Substitutions in a minibinder against an ESAT-6-like protein

The binder covers a long, mostly helical face of an ESAT-6-like protein from Oscillospiraceae, where aliphatic and aromatic side chains lie among polar and acidic ones. The binder is itself helical and has 93 residues.

Target sequence: MAQYSVTFQQIKSAMDTLNQLAGDFKNAVNNLESTEGQLCSMWEGEAKDTFDKAFKQDKVQMDNFYNAIIAYVHALEQILTKYQTTEAANTEIASTRNYQ

Starting binder: AAEFLRSFVASLQRRLSAQIYALEQLIEELGDDSDDRARLRAAAEEYKREFETVQKLLEEILSARPEVVSFLSSSPELSGHVDEPEAVIAAYQ

Predicted complex (target, then binder):
Amino acid sequence: MAQYSVTFQQIKSAMDTLNQLAGDFKNAVNNLESTEGQLCSMWEGEAKDTFDKAFKQDKVQMDNFYNAIIAYVHALEQILTKYQTTEAANTEIASTRNYQ
Amino acid sequence: AAEFLRSFVASLQRRLSAQIYALEQLIEELGDDSDDRARLRAAAEEYKREFETVQKLLEEILSARPEVVSFLSSSPELSGHVDEPEAVIAAYQ
């Protein structure tokens, strides 16, 4: 009976949690990239070029992971929008009766 | 379903750890009283702390919800199946 509204709250909670974690992850990756740039400015040569190349490959992988999380969050947002539109229509009808 | 994503995260963590090890080896090759060694070591320690933050966040995301792990393991680049978010939400039922 109220199971759809519990599921709706579970979806919203999951979306909020993942959105926060994704943002924190992106910020942490940005910090790591900035520090990698500082490291690479401290020396020149083959060792630096090798380190930088390996990091850039791993950065692509971290971006892929972030984008996958964002895709999941966007999918949840579409579901929440669909439920919120239906729920708002039903609530407006019920609220008009209950308070007047 | 989770094995692919956990293998991906483990591989990324191993690659980044190998880079830290390589960086530490380069620092050890510098002279003991070199100003460059001190500066490079300080930056390497900051990089290591920031990597540990990235590692923690990867593990937190994997632990957040089982359905997230399943969805991410079926990424469109490898699967081509995961187009509908309702299929993921149905697993909550």

All structures and binding outcomes here are computational estimates, and none has been measured. Each round makes substitutions in the incumbent, the best binder so far, and compares the variant with it.

1. L57Q and E60D change the binder's second helix, where Leu57 rests on target Asp24 and Phe25, and Glu60 on target Leu21. The variant should bind less avidly than the incumbent and is set aside. Gln57 keeps the same neighbours, but Asp60 hardly reaches Leu21, and binder Glu50 loses its hydrogen bond to target Thr35. A more polar residue at 57 or a shorter one at 60 could be responsible.

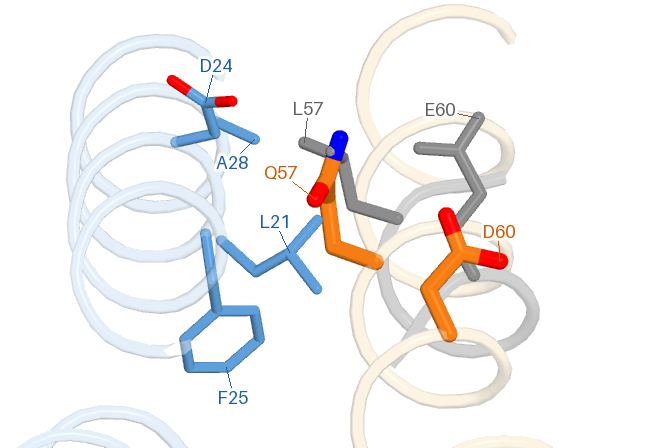
L57Q and E60D beside target Leu21, Asp24, Phe25 and Ala28, with old side chains gray, new ones orange and target residues blue. Throughout, dashed lines are the polar contacts of just the one model drawn; the discussion ignores those that don't recur across predictions.

2. I61E replaces an isoleucine nestled against target Leu21, Phe65 and Ile69. In the prediction it underperforms the incumbent by a wide margin and is dropped. Glu61 retains only Leu21, and the pose shifts. The likely cost is placing a carboxylate among hydrophobic side chains that cannot compensate for the water it gives up.

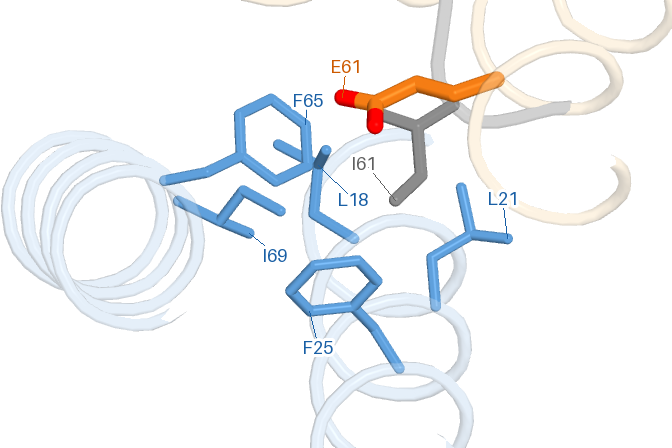
I61E among target Leu18, Leu21, Phe25, Phe65 and Ile69.

3. L58I alters a leucine that touches target Phe25 and Phe65. This variant is predicted to be about as good a binder as the incumbent, which stays. Ile58 meets both rings, while contacts elsewhere come and go. The site seems indifferent to where the side chain branches.

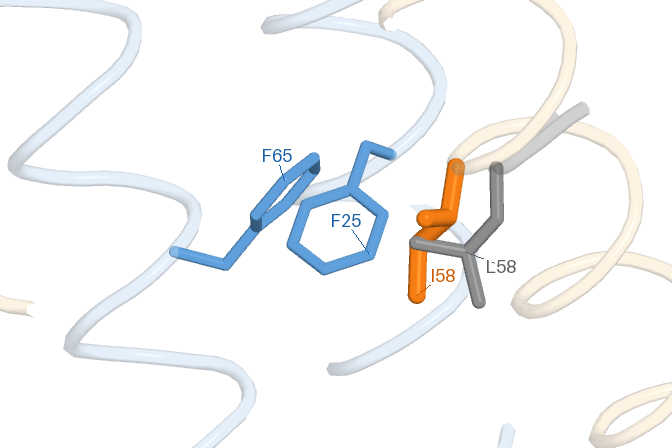
L58I beside target Phe25 and Phe65.

4. V88I enlarges a valine in the third helix that has no steady contact with the target. The variant should bind as avidly as the incumbent and is not kept. Ile88 makes no lasting contact either, so the added carbon presumably has nothing to contribute.

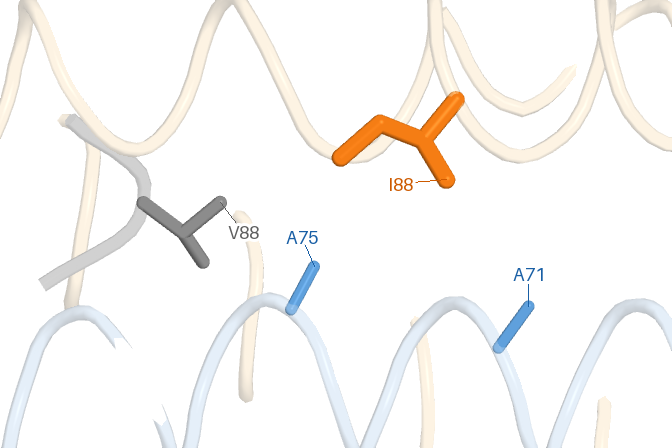
V88I near target Ala71 and Ala75, with the old binder laid onto the new pose.

5. V9I and L12A fall in the first helix, where Val9 grazes target Phe65 and Leu12 lies against target Asp58 and Met62. The pair is computed to underperform the incumbent and is discarded. Neither new residue holds a steady contact, and the pose moves. Losing the leucine's bulk is a plausible cause, although it cannot be separated from the change at 9.

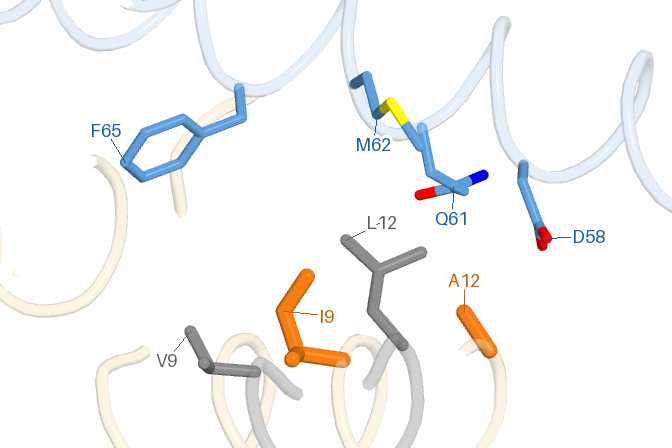
V9I and L12A near target Asp58, Gln61, Met62 and Phe65.

6. L5A and I61R replace two residues that touch target Phe65, with Ile61 also meeting target Leu21 and Ile69. The variant is predicted to be a far worse binder than the incumbent and is rejected. No reliable pose emerges, so new contacts cannot be described. Together with round 2, this suggests that position 61 tolerates neither charge, though trimming Leu5 may share the blame.

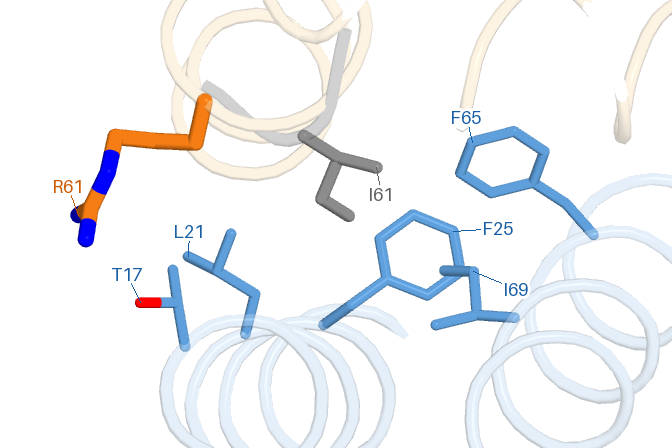
I61R with target Thr17, Leu21, Phe25, Phe65 and Ile69.

7. P85L replaces a proline in the third helix that makes no steady target contact. The variant should bind more avidly than the incumbent, and it takes over that role. Leu85 settles against target Tyr72, Ala75, Leu76 and Ile79. The pose shifts, with binder Arg65 now reaching target Tyr72 and binder Val68 moving from target Leu18 toward Ala14 and Leu76. Leucine probably helps by covering a hydrophobic patch, and removing proline may also alter the local backbone.

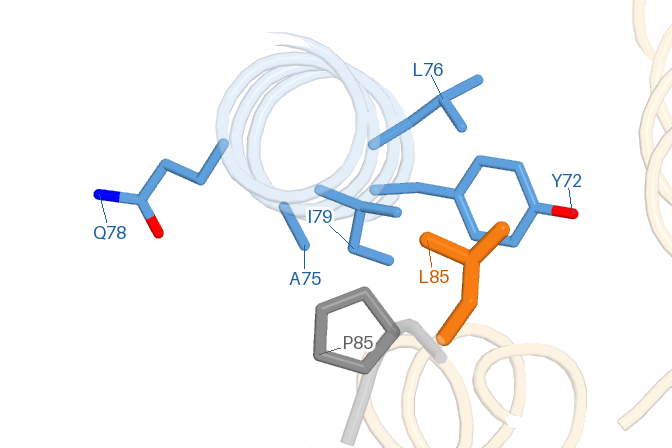
P85L beside target Tyr72, Ala75, Leu76 and Ile79.

8. E46K reverses a charge next to target Thr35, and V68I enlarges a valine touching target Ala14, Tyr72 and Leu76. The pair matches the incumbent in predicted binding and is not adopted. Lys46 still meets Thr35, and Ile68 adds target Leu18. Neither residue at 46 forms a salt bridge with the target, which may be why the reversal is tolerated.

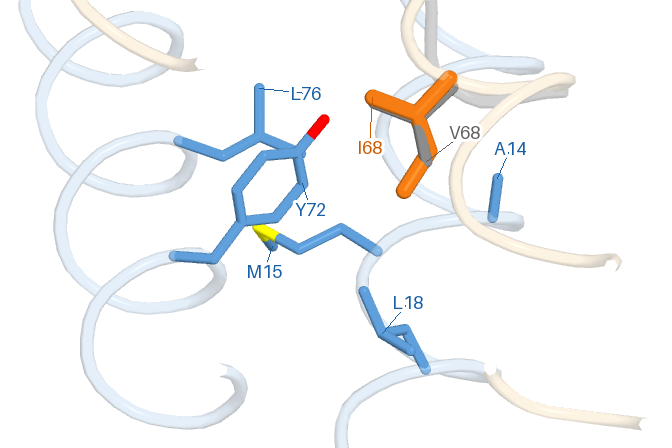
V68I among target Ala14, Met15, Leu18, Tyr72 and Leu76.

9. A43V and Y47M sit one helical turn apart. Ala43 touches target Leu39 and Met42, while Tyr47 spans target Leu32, Thr35, Glu36, Leu39, Phe51 and Phe55. The variant is predicted to be a better binder and becomes the incumbent, carrying Leu85 with it. Val43 adds target Gln38, and Met47 keeps the tyrosine's partners except Leu39. Elsewhere, binder Phe51 gains target Leu32, and binder Arg15 forms a hydrogen bond to target Gln57. Flexible methionine may fit this largely nonpolar hollow more easily while valine fills space beside it, but neither is tested alone.

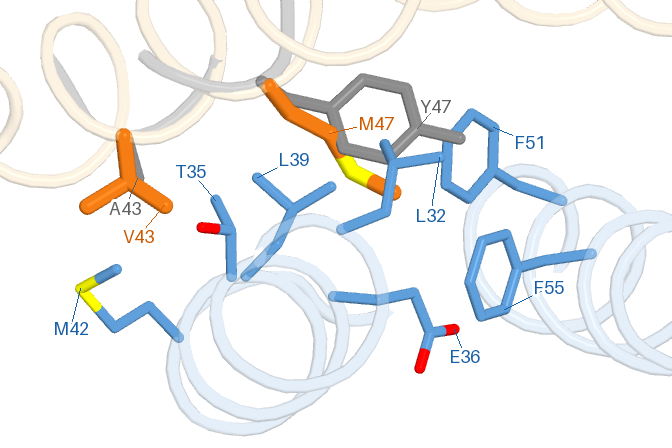
A43V and Y47M with target Leu32, Thr35, Glu36, Leu39, Met42, Phe51 and Phe55.

10. E50Q and S75I come next. Glu50 touches target Asn31 and Leu32 and hydrogen-bonds to Thr35, while the loop residue Ser75 just brushes target Thr7 and Ile11. The variant should bind as avidly as the incumbent, which remains. Gln50 preserves the hydrogen bond, as an amide readily can. Ile75 reaches target Tyr4, Thr7 and Tyr83, but small losses elsewhere may offset that gain.

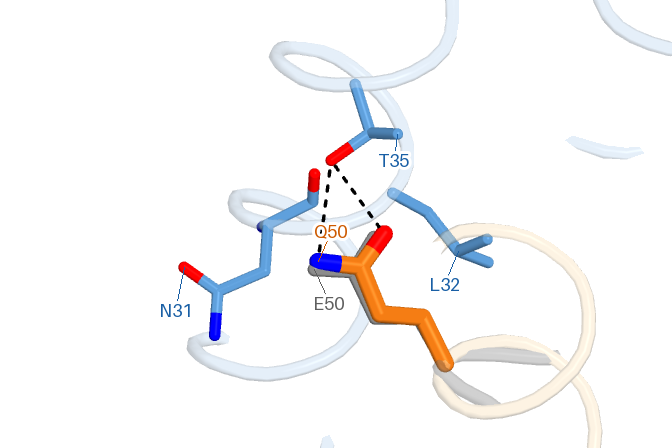
E50Q beside target Asn31, Leu32 and Thr35.

11. Y92F removes the hydroxyl from a tyrosine lying over target Asn67, Ala68 and Ala71. By computation it is level with the incumbent, and the tyrosine stays. Phe92 keeps only Ala68, which suggests that the hydroxyl and the other contacts contribute little.

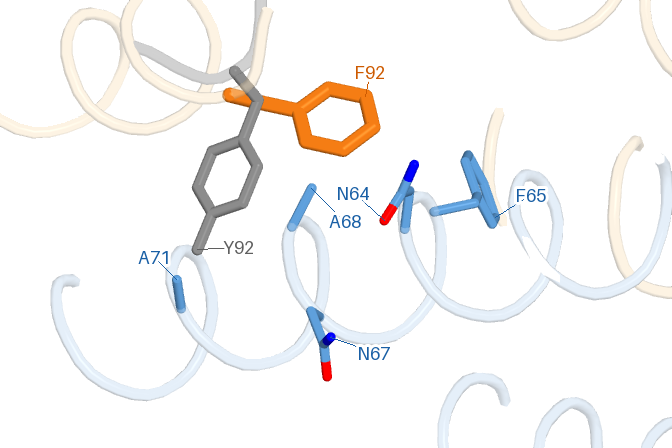
Y92F near target Asn64, Phe65, Asn67, Ala68 and Ala71.

12. K56R changes a lysine with no steady target contact, and H81Y a histidine resting on target Ile79. The variant is expected to be as good a binder as the incumbent and is passed over. Arg56 also stays clear of the target, and Tyr81 touches the same isoleucine. Either ring apparently serves at 81.

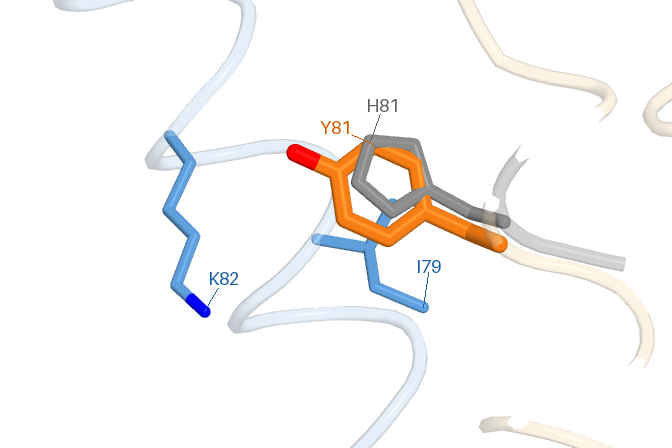
H81Y beside target Ile79 and Lys82.

13. S34D alters a loop serine that does not engage the target, and E50Q again replaces the glutamate bonded to target Thr35. The variant should bind with the same avidity as the incumbent, so nothing is carried forward. Asp34 gains no partner, and Gln50 keeps the hydrogen bond along with target Asn31 and Leu32. As in round 10, the charge at 50 looks dispensable.

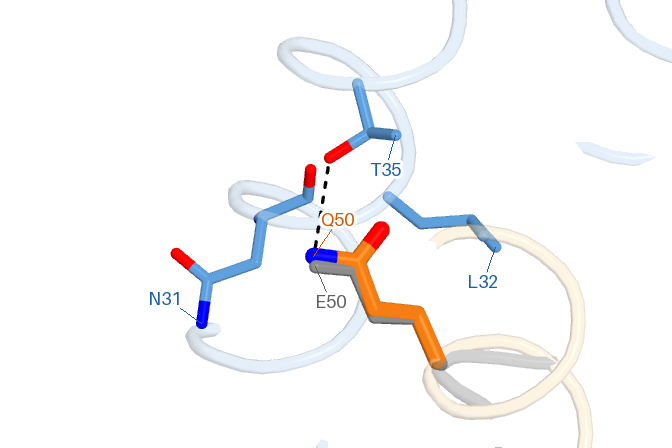
E50Q with target Asn31, Leu32 and Thr35.

14. L58A shortens the leucine that meets target Phe25 and Phe65. It matches the incumbent in the prediction and is not retained. Ala58 scarcely touches either ring, but binder Leu12 now reaches both as the first helix's contacts rearrange. Such compensation may explain why position 58 accepts alanine as well as isoleucine and leucine.

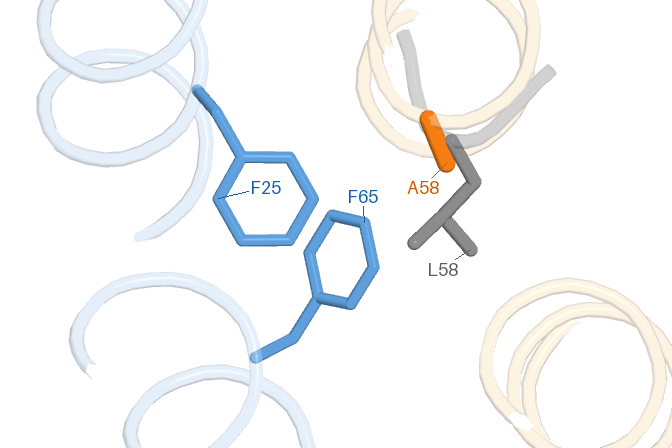
L58A beside target Phe25 and Phe65.

15. S73R replaces a serine without steady target contact, and S75I the serine that grazes target Thr7 and Ile11. The variant is predicted to be neither a better nor a worse binder, and the incumbent stands. Arg73 finds no partner, while Ile75 meets target Tyr4 and Tyr83. Once again, extra contact from this loop brings no evident benefit.

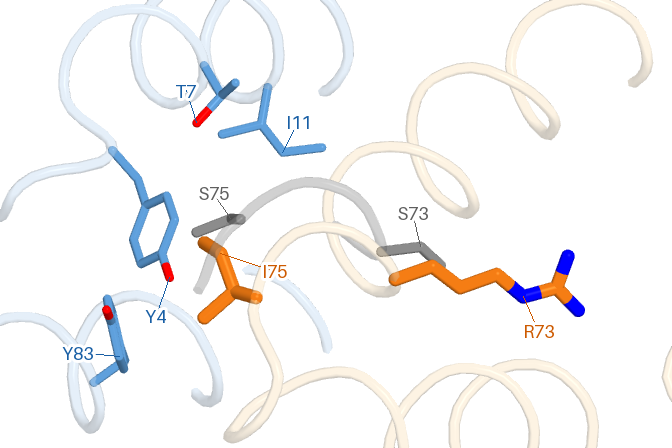
S73R and S75I near target Tyr4, Thr7, Ile11 and Tyr83.

16. V68I enlarges the valine against target Ala14 and Leu76, while F71G removes a ring lying on target Gln10, Ile11 and Ala14. The variant should bind as avidly as the incumbent and is left aside. Ile68 adds target Leu18 and Tyr72, whereas Gly71 only skims target Thr7 and Ile11. Gain and loss could cancel, but V68I brings no net gain in round 8 either, so the ring may simply matter little.

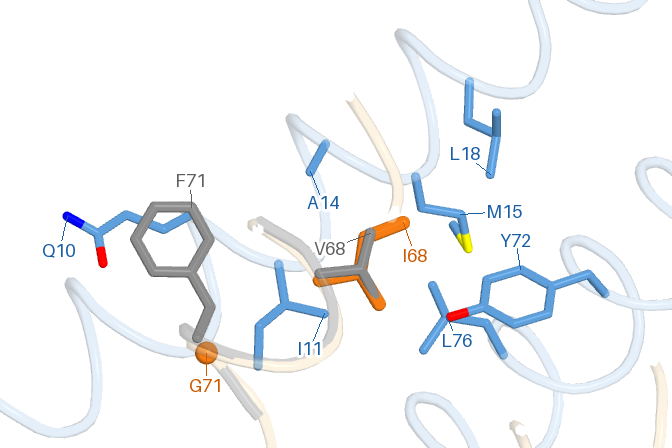
V68I and F71G with target Gln10, Ile11, Ala14, Leu18, Tyr72 and Leu76.

17. V43W and H81F introduce aromatic hydrophobes where Val43 touches target Gln38, Leu39 and Met42, and His81 touches target Ile79. Their computed standing equals the incumbent's, and neither is kept. Trp43 extends to target Thr35, Phe81 adds target Lys82, and binder Glu84 forms a salt bridge with that lysine. There seems to be room for bulk, although the contacts do not explain why it goes unrewarded.

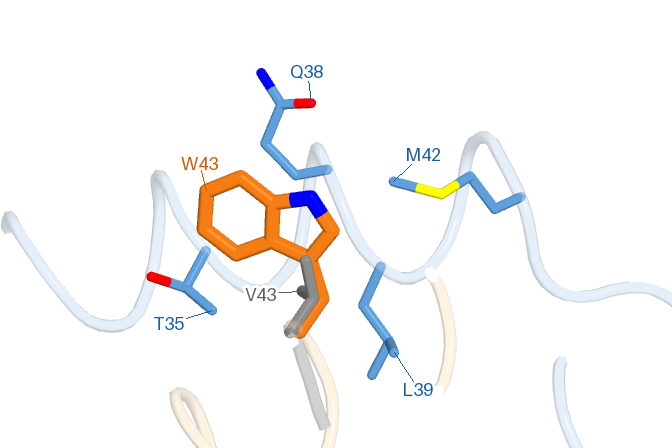
V43W beside target Thr35, Gln38, Leu39 and Met42.

18. S75M and L78I change the loop, where Ser75 lightly touches target Thr7 and Ile11 and Leu78 rests on target Tyr83. The variant is predicted to be a worse binder than the incumbent and is dropped. Met75 spreads over target Tyr4, Thr7, Phe8, Ile11 and Tyr83, and Ile78 keeps Tyr83. These contacts do not account for the decline, which could come from either substitution.

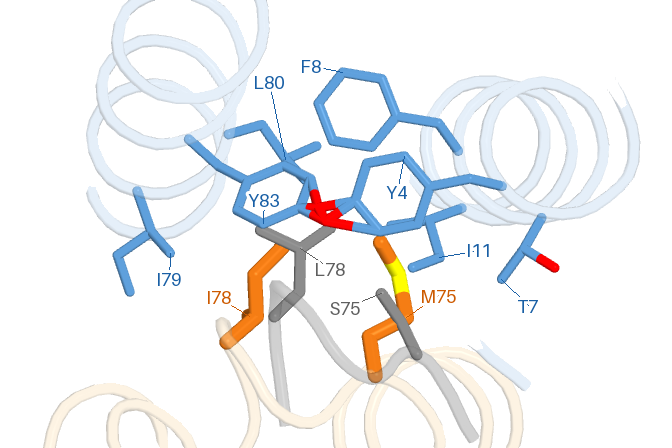
S75M and L78I among target Tyr4, Thr7, Phe8, Ile11 and Tyr83.

19. Q19R replaces a glutamine that touches target Phe51 and Ala54 and hydrogen-bonds to the backbone of Phe51. The variant should bind about as avidly as the incumbent, which is retained. Arg19 keeps both neighbours but loses the hydrogen bond, so that bond appears not to be essential.

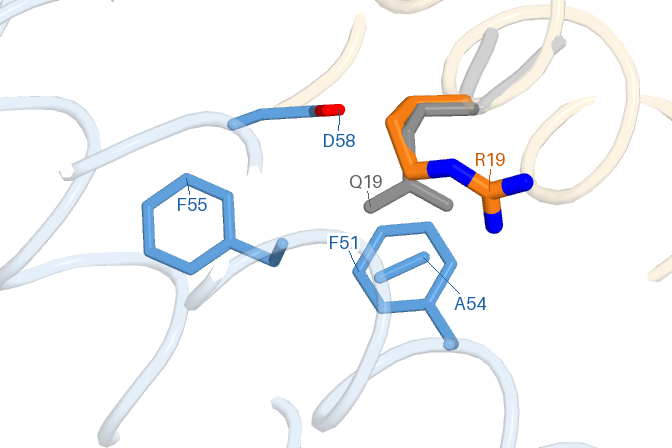
Q19R near target Phe51, Ala54, Phe55 and Asp58.

The best design overall is the incumbent from round 9, carrying A43V, Y47M and P85L. It is predicted to bind far better than the starting binder, and its interface is modelled with confidence.

Final binder: AAEFLRSFVASLQRRLSAQIYALEQLIEELGDDSDDRARLRAVAEEMKREFETVQKLLEEILSARPEVVSFLSSSPELSGHVDELEAVIAAYQ

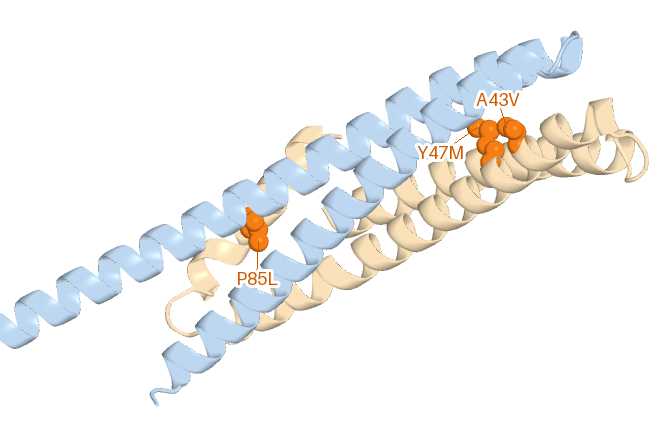
The final complex, with the target pale blue, the binder pale orange and side chains that differ from the start shown as orange spheres.

For this target, the predictions favor nonpolar side chains at well-separated sites along the helical face. Binder position 61 is the most sensitive one tested, with isoleucine against target Leu21, Phe25, Phe65 and Ile69. Leucine is favored over proline at 85, where it covers target Tyr72, Ala75, Leu76 and Ile79. Toward the other end, Val43 and Met47 are favored as a pair, the valine on target Leu39 and Met42 and the methionine among target Leu32, Phe51 and Phe55. Binder Leu12, Leu57 and Glu60 are worth keeping, though the evidence comes from paired substitutions.

The predictions are more permissive elsewhere. Glutamate or glutamine at 50 can supply the hydrogen bond to target Thr35, position 58 accepts smaller or differently branched nonpolar residues, and 81 accepts several rings. The changes to avoid are a charge at 61 and the pairs V9I with L12A, L57Q with E60D, and S75M with L78I. Added contact alone is a poor guide, since larger side chains at 68 and 75, or tryptophan at 43, touch more of the target without improving predicted binding.